Engineer: The binder covers a patch of strands, loops and a helix, mixing charged and hydrophobic side chains, on a RimI-like ribosomal protein S18 acetylase from Actinopolymorpha.

The target is: MTVRPFDKTADTDAVAAIDRSFRTDEAMRVSRTDDGFELTAVRTEPLTKVFPLDLDEQTDHGRWDAAWVAETTEVSSPGTVVGFAAVRFSRWNHRVELYHLYVDSAHRGRGVARALLEQIDEDPLIREQGHCLWLETSHLNVPGIRAYRALGFQPCGLDLELYGDPPSGPREIALFFARPLPQTSAP

The starting 69-residue minibinder is: MTKEEKGKELIEKFKKSEYKEITSEEAVEYVRSFKSEPLYLQYNIERIAYDGKEAVAQINGKWYYAILK

This is the structural model for those sequences.
Amino acid sequence: MTVRPFDKTADTDAVAAIDRSFRTDEAMRVSRTDDGFELTAVRTEPLTKVFPLDLDEQTDHGRWDAAWVAETTEVSSPGTVVGFAAVRFSRWNHRVELYHLYVDSAHRGRGVARALLEQIDEDPLIREQGHCLWLETSHLNVPGIRAYRALGFQPCGLDLELYGDPPSGPREIALFFARPLPQTSAP
Amino acid sequence: MTKEEKGKELIEKFKKSEYKEITSEEAVEYVRSFKSEPLYLQYNIERIAYDGKEAVAQINGKWYYAILK
Repeated sequence: MTVRPFDKTADTDAVAAIDRSFRTDEAMRVSRTDDGFELTAVRTEPLTKVFPLDLDEQTDHGRWDAAWVAETTEVSSPGTVVGFAAVRFSRWNHRVELYHLYVDSAHRGRGVARALLEQIDEDPLIREQGHCLWLETSHLNVPGIRAYRALGFQPCGLDLELYGDPPSGPREIALFFARPLPQTSAP
Repeated sequence: MTKEEKGKELIEKFKKSEYKEITSEEAVEYVRSFKSEPLYLQYNIERIAYDGKEAVAQINGKWYYAILK
């Protein structure tokens, strides 16, 4: 597995072809408690959703600041793009937002996301941006939430009002997760 | 000007400078030492951090340092 910077000219078609869908028969229920909130996975009717992808046009408008691809090193298919990650810097509060993290469905569960995050963790420019890697995801994205937890992310917030009502179906709830970025500057 | 156009312009200016190759650990130290809050840009596979005077860039998988002003 090789991780390298995203090349808009060479990688756009391959990244656009990554399967960004997920299926779930669970959602995260948000329950109020006396002092806060609890998140509990509950069974729901099965659904499939497709996450959006912001590439050339959105990059020109400043949606994210840096991006990488993961390529296979397998002899039979060397150099095939199988993963994509993009980050946005949030300088005022010293965070790095994980804006996109996608792994092709045929390569999920093989450490592709971990390789992308390891590259981000060790990147000299990222290491000086902030204290944590931070993300937003839908309460419907239970498979993604489980993957993020396995990658060391923990819940750090939620917003019941970030999204408006959809044309049909229930309103989505924004959940926020974060994990520390490795410290590089010991005195 | 878009972030992409800014990145392209700045990286081309960097490539015409008297840059030197540095290690990734040196890149961390240079960026930490910047006097002003840096601008971070990417153009294709190339990336640069620039504080108005000093720059650190990643080109062809390697790290470089230069003074651009």

Analyst: All structures and binding changes here are computed, not measured. Each step mutates the parent, the best binder so far, and is compared with it.

Engineer: First come N44G and I45S, in a binder loop. Both original residues rest on target D7, and I45 also on P5. Do they leave binding intact?

Analyst: Yes, predicted binding is essentially untouched, and the parent stays. Both replacements only graze the target, so the original packing seems dispensable.

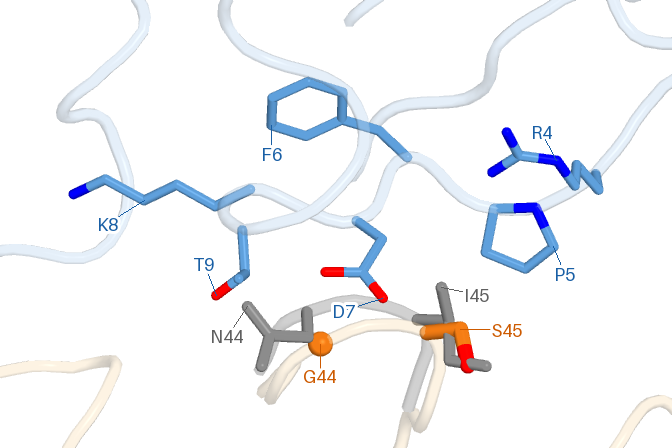
N44G and I45S near target P5 through T9, with old side chains gray, new ones orange and target residues blue. Dashes in these pictures mark polar contacts in a single prediction; the description keeps to bonds found in a majority of the models.

Engineer: Would N44D with I48V mature affinity? N44 lies against target D7, while strand residue I48 brushes target L125.

Analyst: No, predicted affinity erodes, and no reliable pose emerges. Aspartate might repel D7, but either mutation could be responsible.

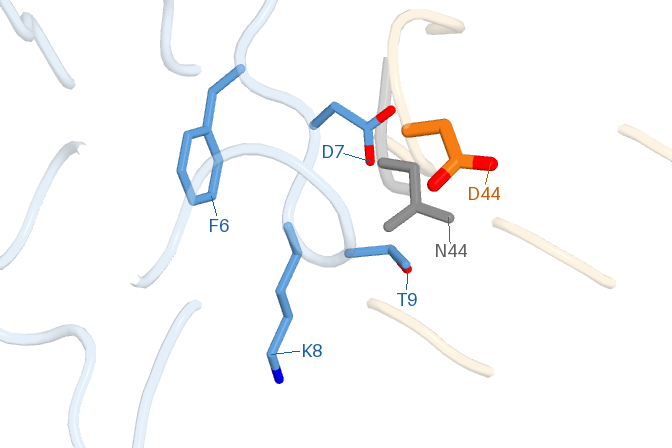
N44D beside target F6, D7, K8 and T9.

Engineer: Sort E25Q with R47V: stronger, weaker or no change. Helix residue E25 forms a salt bridge with target R127; strand residue R47 bridges to target D123 and touches L125.

Analyst: Weaker, by prediction, with the pose uncertain. Removing both charge pairs is a plausible cause, though their shares are unknown.

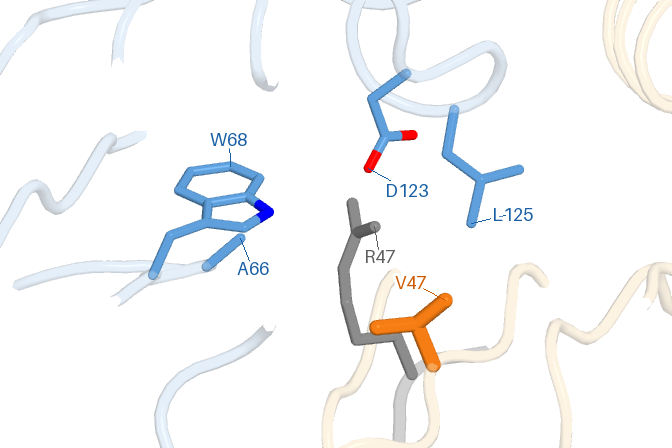
R47V near target W68, D123 and L125.

Engineer: Is S24D a gain or a loss? This helix serine scarcely reaches target P124.

Analyst: A predicted gain, making a new parent. D24 packs against P124, and binder R32 and Y40 gain hydrogen bonds to the target's R127 backbone and E128, although some packing elsewhere goes. The helix may sit better.

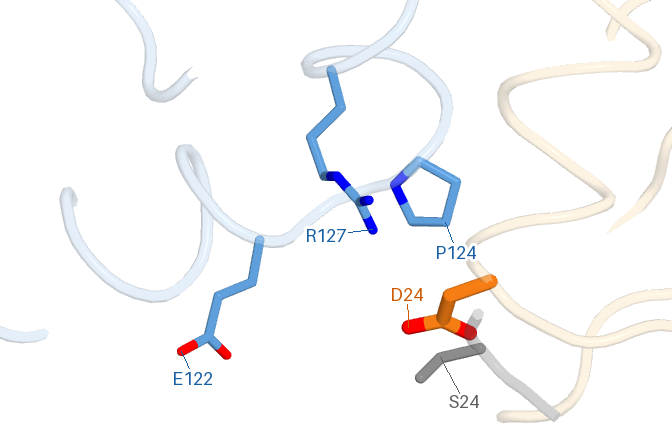
S24D near target E122, P124 and R127.

Engineer: Does E37R leave binding intact? Loop residue E37 lies against target R91.

Analyst: No, it severely impairs predicted binding. R37 still touches R91 and hydrogen-bonds to its backbone, but swapping an acid for another positive charge there is probably costly.

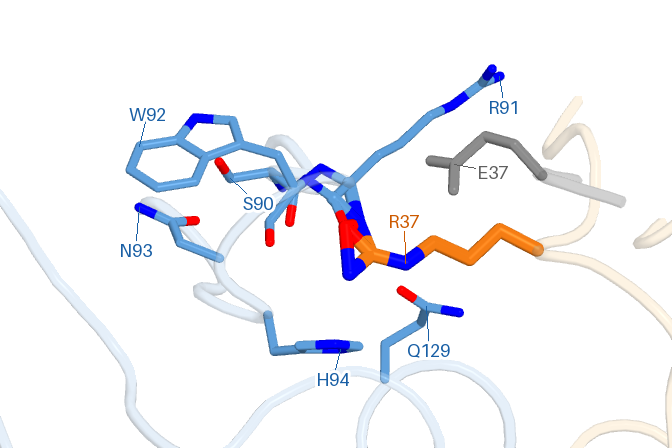
E37R beside target R91 and its neighbours.

Engineer: Would E4R with E25D count as affinity-maturing? E4, in the first helix, pairs with target K8, and E25 with target R127.

Analyst: Yes, predicted affinity matures, and both carry forward. R4 bridges to target E57, touches K8 and hydrogen-bonds to T9. D25 retains the R127 bridge, and binder N44 gains hydrogen bonds to the K8 and T9 backbone. Neither mutation can take sole credit.

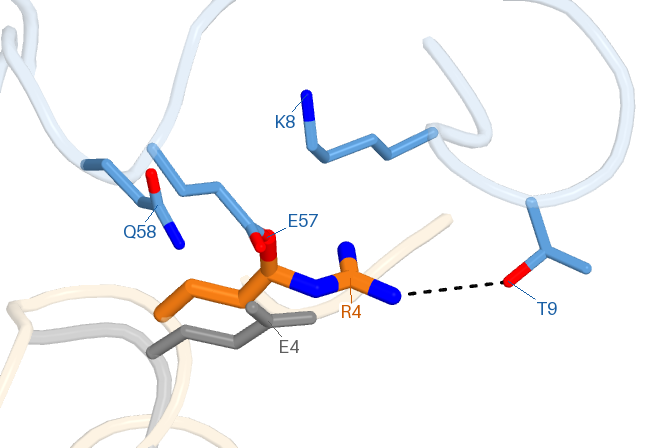
E4R near target K8, T9 and E57.

Engineer: Which bin fits K3T with R47Q? Helix residue K3 touches target H61 and G62 and bridges to D65; R47 bridges to target D123.

Analyst: A much weaker predicted binder, without a dependable pose. Neutral replacements cannot form salt bridges, which likely matters against these aspartates.

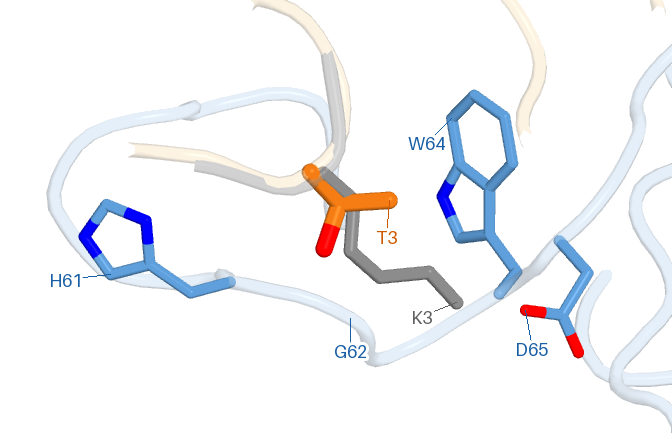
K3T, laid onto the parent's pose, near target H61, G62 and D65.

Engineer: Gain or loss for K3R with E37H? K3 has those same contacts, while E37 now only skims target R91.

Analyst: A large predicted loss. R3 preserves the lysine's contacts and H37 packs on R91, so contacts offer little explanation. Losing the acid at 37 is a suspect, given E37R, but K3R may contribute.

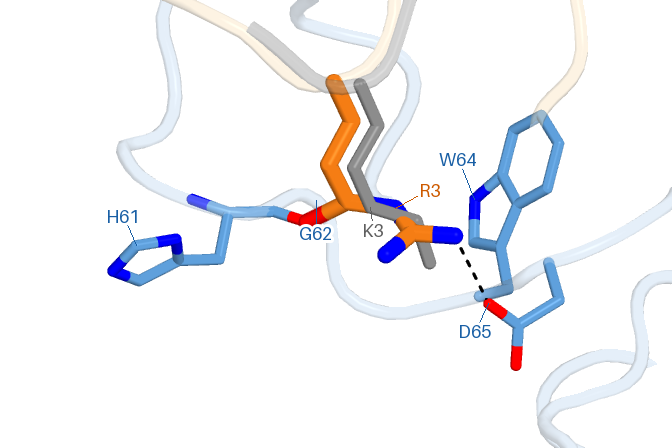
K3R near target H61, G62 and D65.

Engineer: Does binding survive Q42E with I45L? Strand residue Q42 hydrogen-bonds to the target backbone at F6 and A67; I45 rests on target P5 and D7.

Analyst: No, predicted binding drops sharply. E42 finds no lasting contact, and L45 keeps only D7. Glutamine's amide both donates and accepts hydrogen bonds, whereas glutamate only accepts, which may explain part of it.

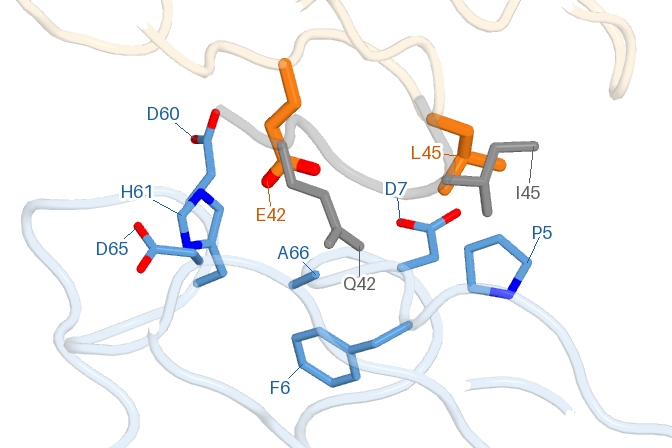
Q42E and I45L near target P5, F6, D7 and A66.

Engineer: Would the reversion D24S mature affinity? D24 sits against target P124.

Analyst: No, predicted affinity stays about flat, so D24 remains. Serine hydrogen-bonds to target R127 instead. Aspartate's earlier advantage seems to depend on its surroundings.

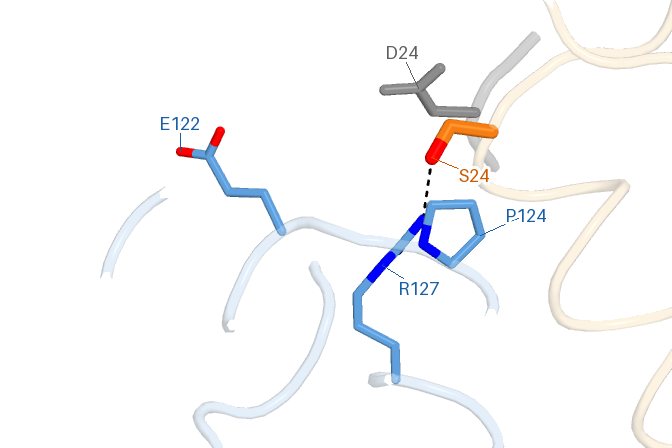
D24S near target E122, P124 and R127.

Engineer: Sort R4I. Binder R4 touches target K8, hydrogen-bonds to T9 and bridges to E57.

Analyst: Weaker, as modelled. Isoleucine still packs on K8 and E57, but both polar links vanish, as does binder N44's bond to the K8 backbone. This spot probably prefers a polar partner.

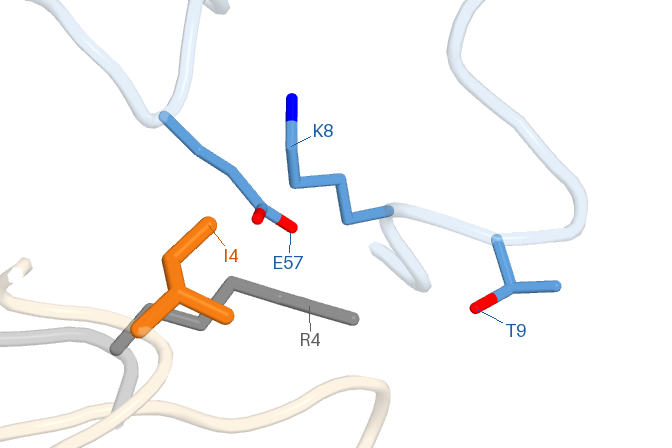
R4I near target K8, T9 and E57.

Engineer: Are N44G and I45G together a gain or a loss? N44 touches target D7 and hydrogen-bonds to K8 and T9; I45 lies on target P5 and D7.

Analyst: A predicted gain, and the new parent. The glycines hardly meet the target, but binder R47 now reaches target P5, and binder Y40 hydrogen-bonds to target R91. A trimmed, flexible loop may let the neighbouring strands settle. The similar first step was neutral, so serine versus glycine, or the changed parent, may matter.

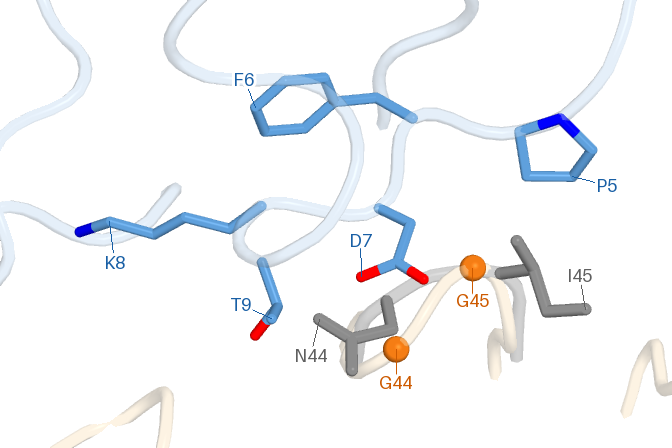
N44G and I45G near target P5 through T9.

Engineer: Does G45F leave binding intact? G45 just grazes target P5, F6 and D7.

Analyst: No, it badly impairs predicted binding. The ring packs on the target's R4 and D7, while binder Q42 loses its bond to the target's A67 backbone. Bulk here may displace a more useful contact.

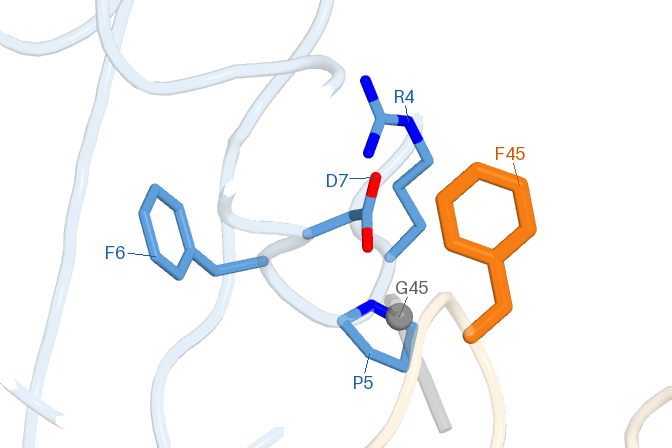
G45F near target R4, P5, F6 and D7.

Engineer: Would R4A with R47K mature affinity? Binder R4 hydrogen-bonds to target T9; R47 touches target P5 and bridges to D123.

Analyst: No, computed affinity erodes. A4 makes no persistent contact, and K47 keeps the bridge but loses P5. Either loss could account for it.

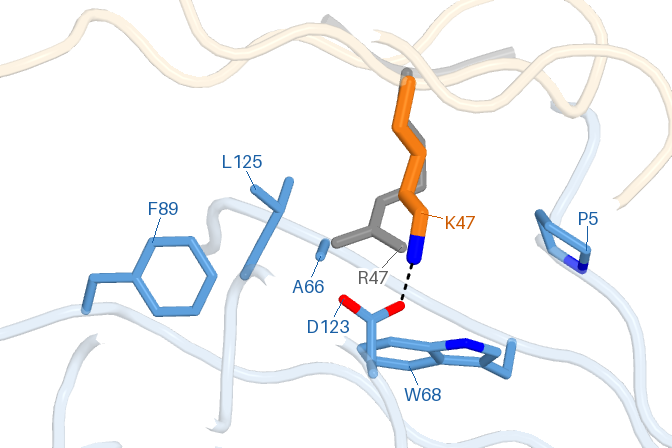
R47K near target P5, W68 and D123.

Engineer: Which bin takes V31I? This helix valine packs against target E128.

Analyst: Weaker, in the prediction. Isoleucine keeps E128 and adds target L125, but binder A49 loses its own L125 contact. The extra carbon may crowd a snug fit.

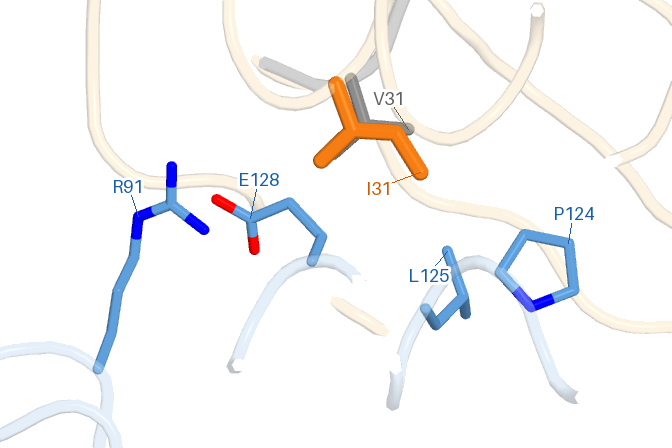
V31I near target L125 and E128.

Engineer: Gain or loss for R4K with R47H? Again, binder R4 meets target T9, and R47 meets target P5 and D123.

Analyst: A large predicted loss, with no trustworthy pose. Histidine, shorter and mostly neutral, probably cannot maintain the D123 bridge, though R4K's part is unresolved.

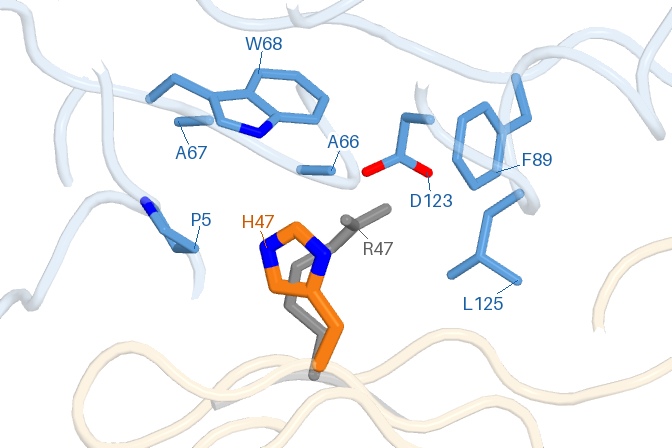
R47H near target P5, W68 and D123.

Engineer: Does R4E leave binding intact? The arginine's one contact is still its hydrogen bond to target T9.

Analyst: Yes, and predicted binding improves, so it is kept. E4 restores the salt bridge to target K8. Binder V31's backbone hydrogen-bonds to target R91, while binder Y40 trades bonds to target R91 and E128 for packing on D65. The earlier paired gain may therefore owe more to E25D, or the preference may have shifted with the glycine loop.

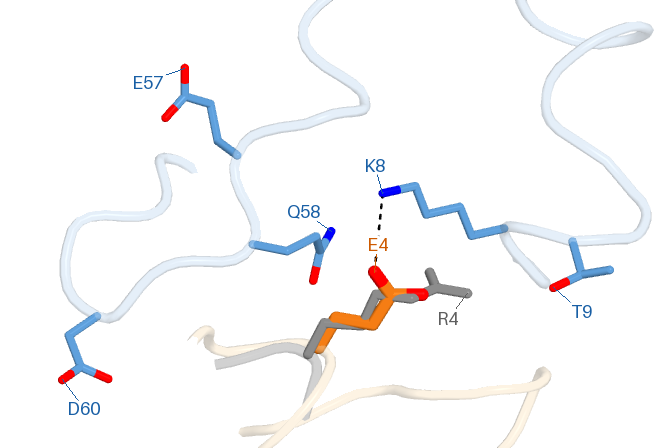
R4E near target K8, T9 and E57.

Engineer: Which design is best overall?

Analyst: This last one, carrying S24D, E25D, N44G and I45G. Its modelled interface is confident, and predicted binding is far better than at the start.

Its sequence is: MTKEEKGKELIEKFKKSEYKEITDDEAVEYVRSFKSEPLYLQYGGERIAYDGKEAVAQINGKWYYAILK

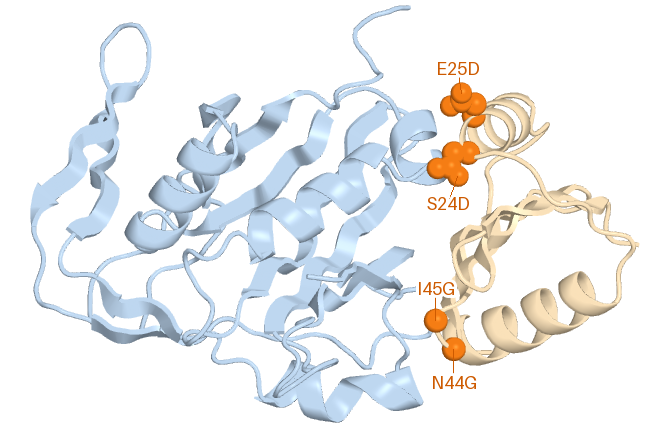
The final complex, target pale blue and binder pale orange, with side chains that differ from the start as orange spheres.

Engineer: So what does this target want from a binder?

Analyst: The predictions favor complementary charges: binder K3 against target D65, E4 against K8, D25 against R127, and R47 against D123. Every step replacing R47 fares worse, though always alongside another mutation. Binder E37 suits target R91, and Q42's amide suits the target backbone at F6 and A67.

For packing, binder A27, V28, A49, W63 and Y40 cover target P124, L125 and F89, though those positions go unvaried. The predictions also favor a small polar residue at binder position 24, valine at 31 and glycines at 44 and 45. They argue against arginine at 37, isoleucine at 4 or 31, and a bulky ring at 45.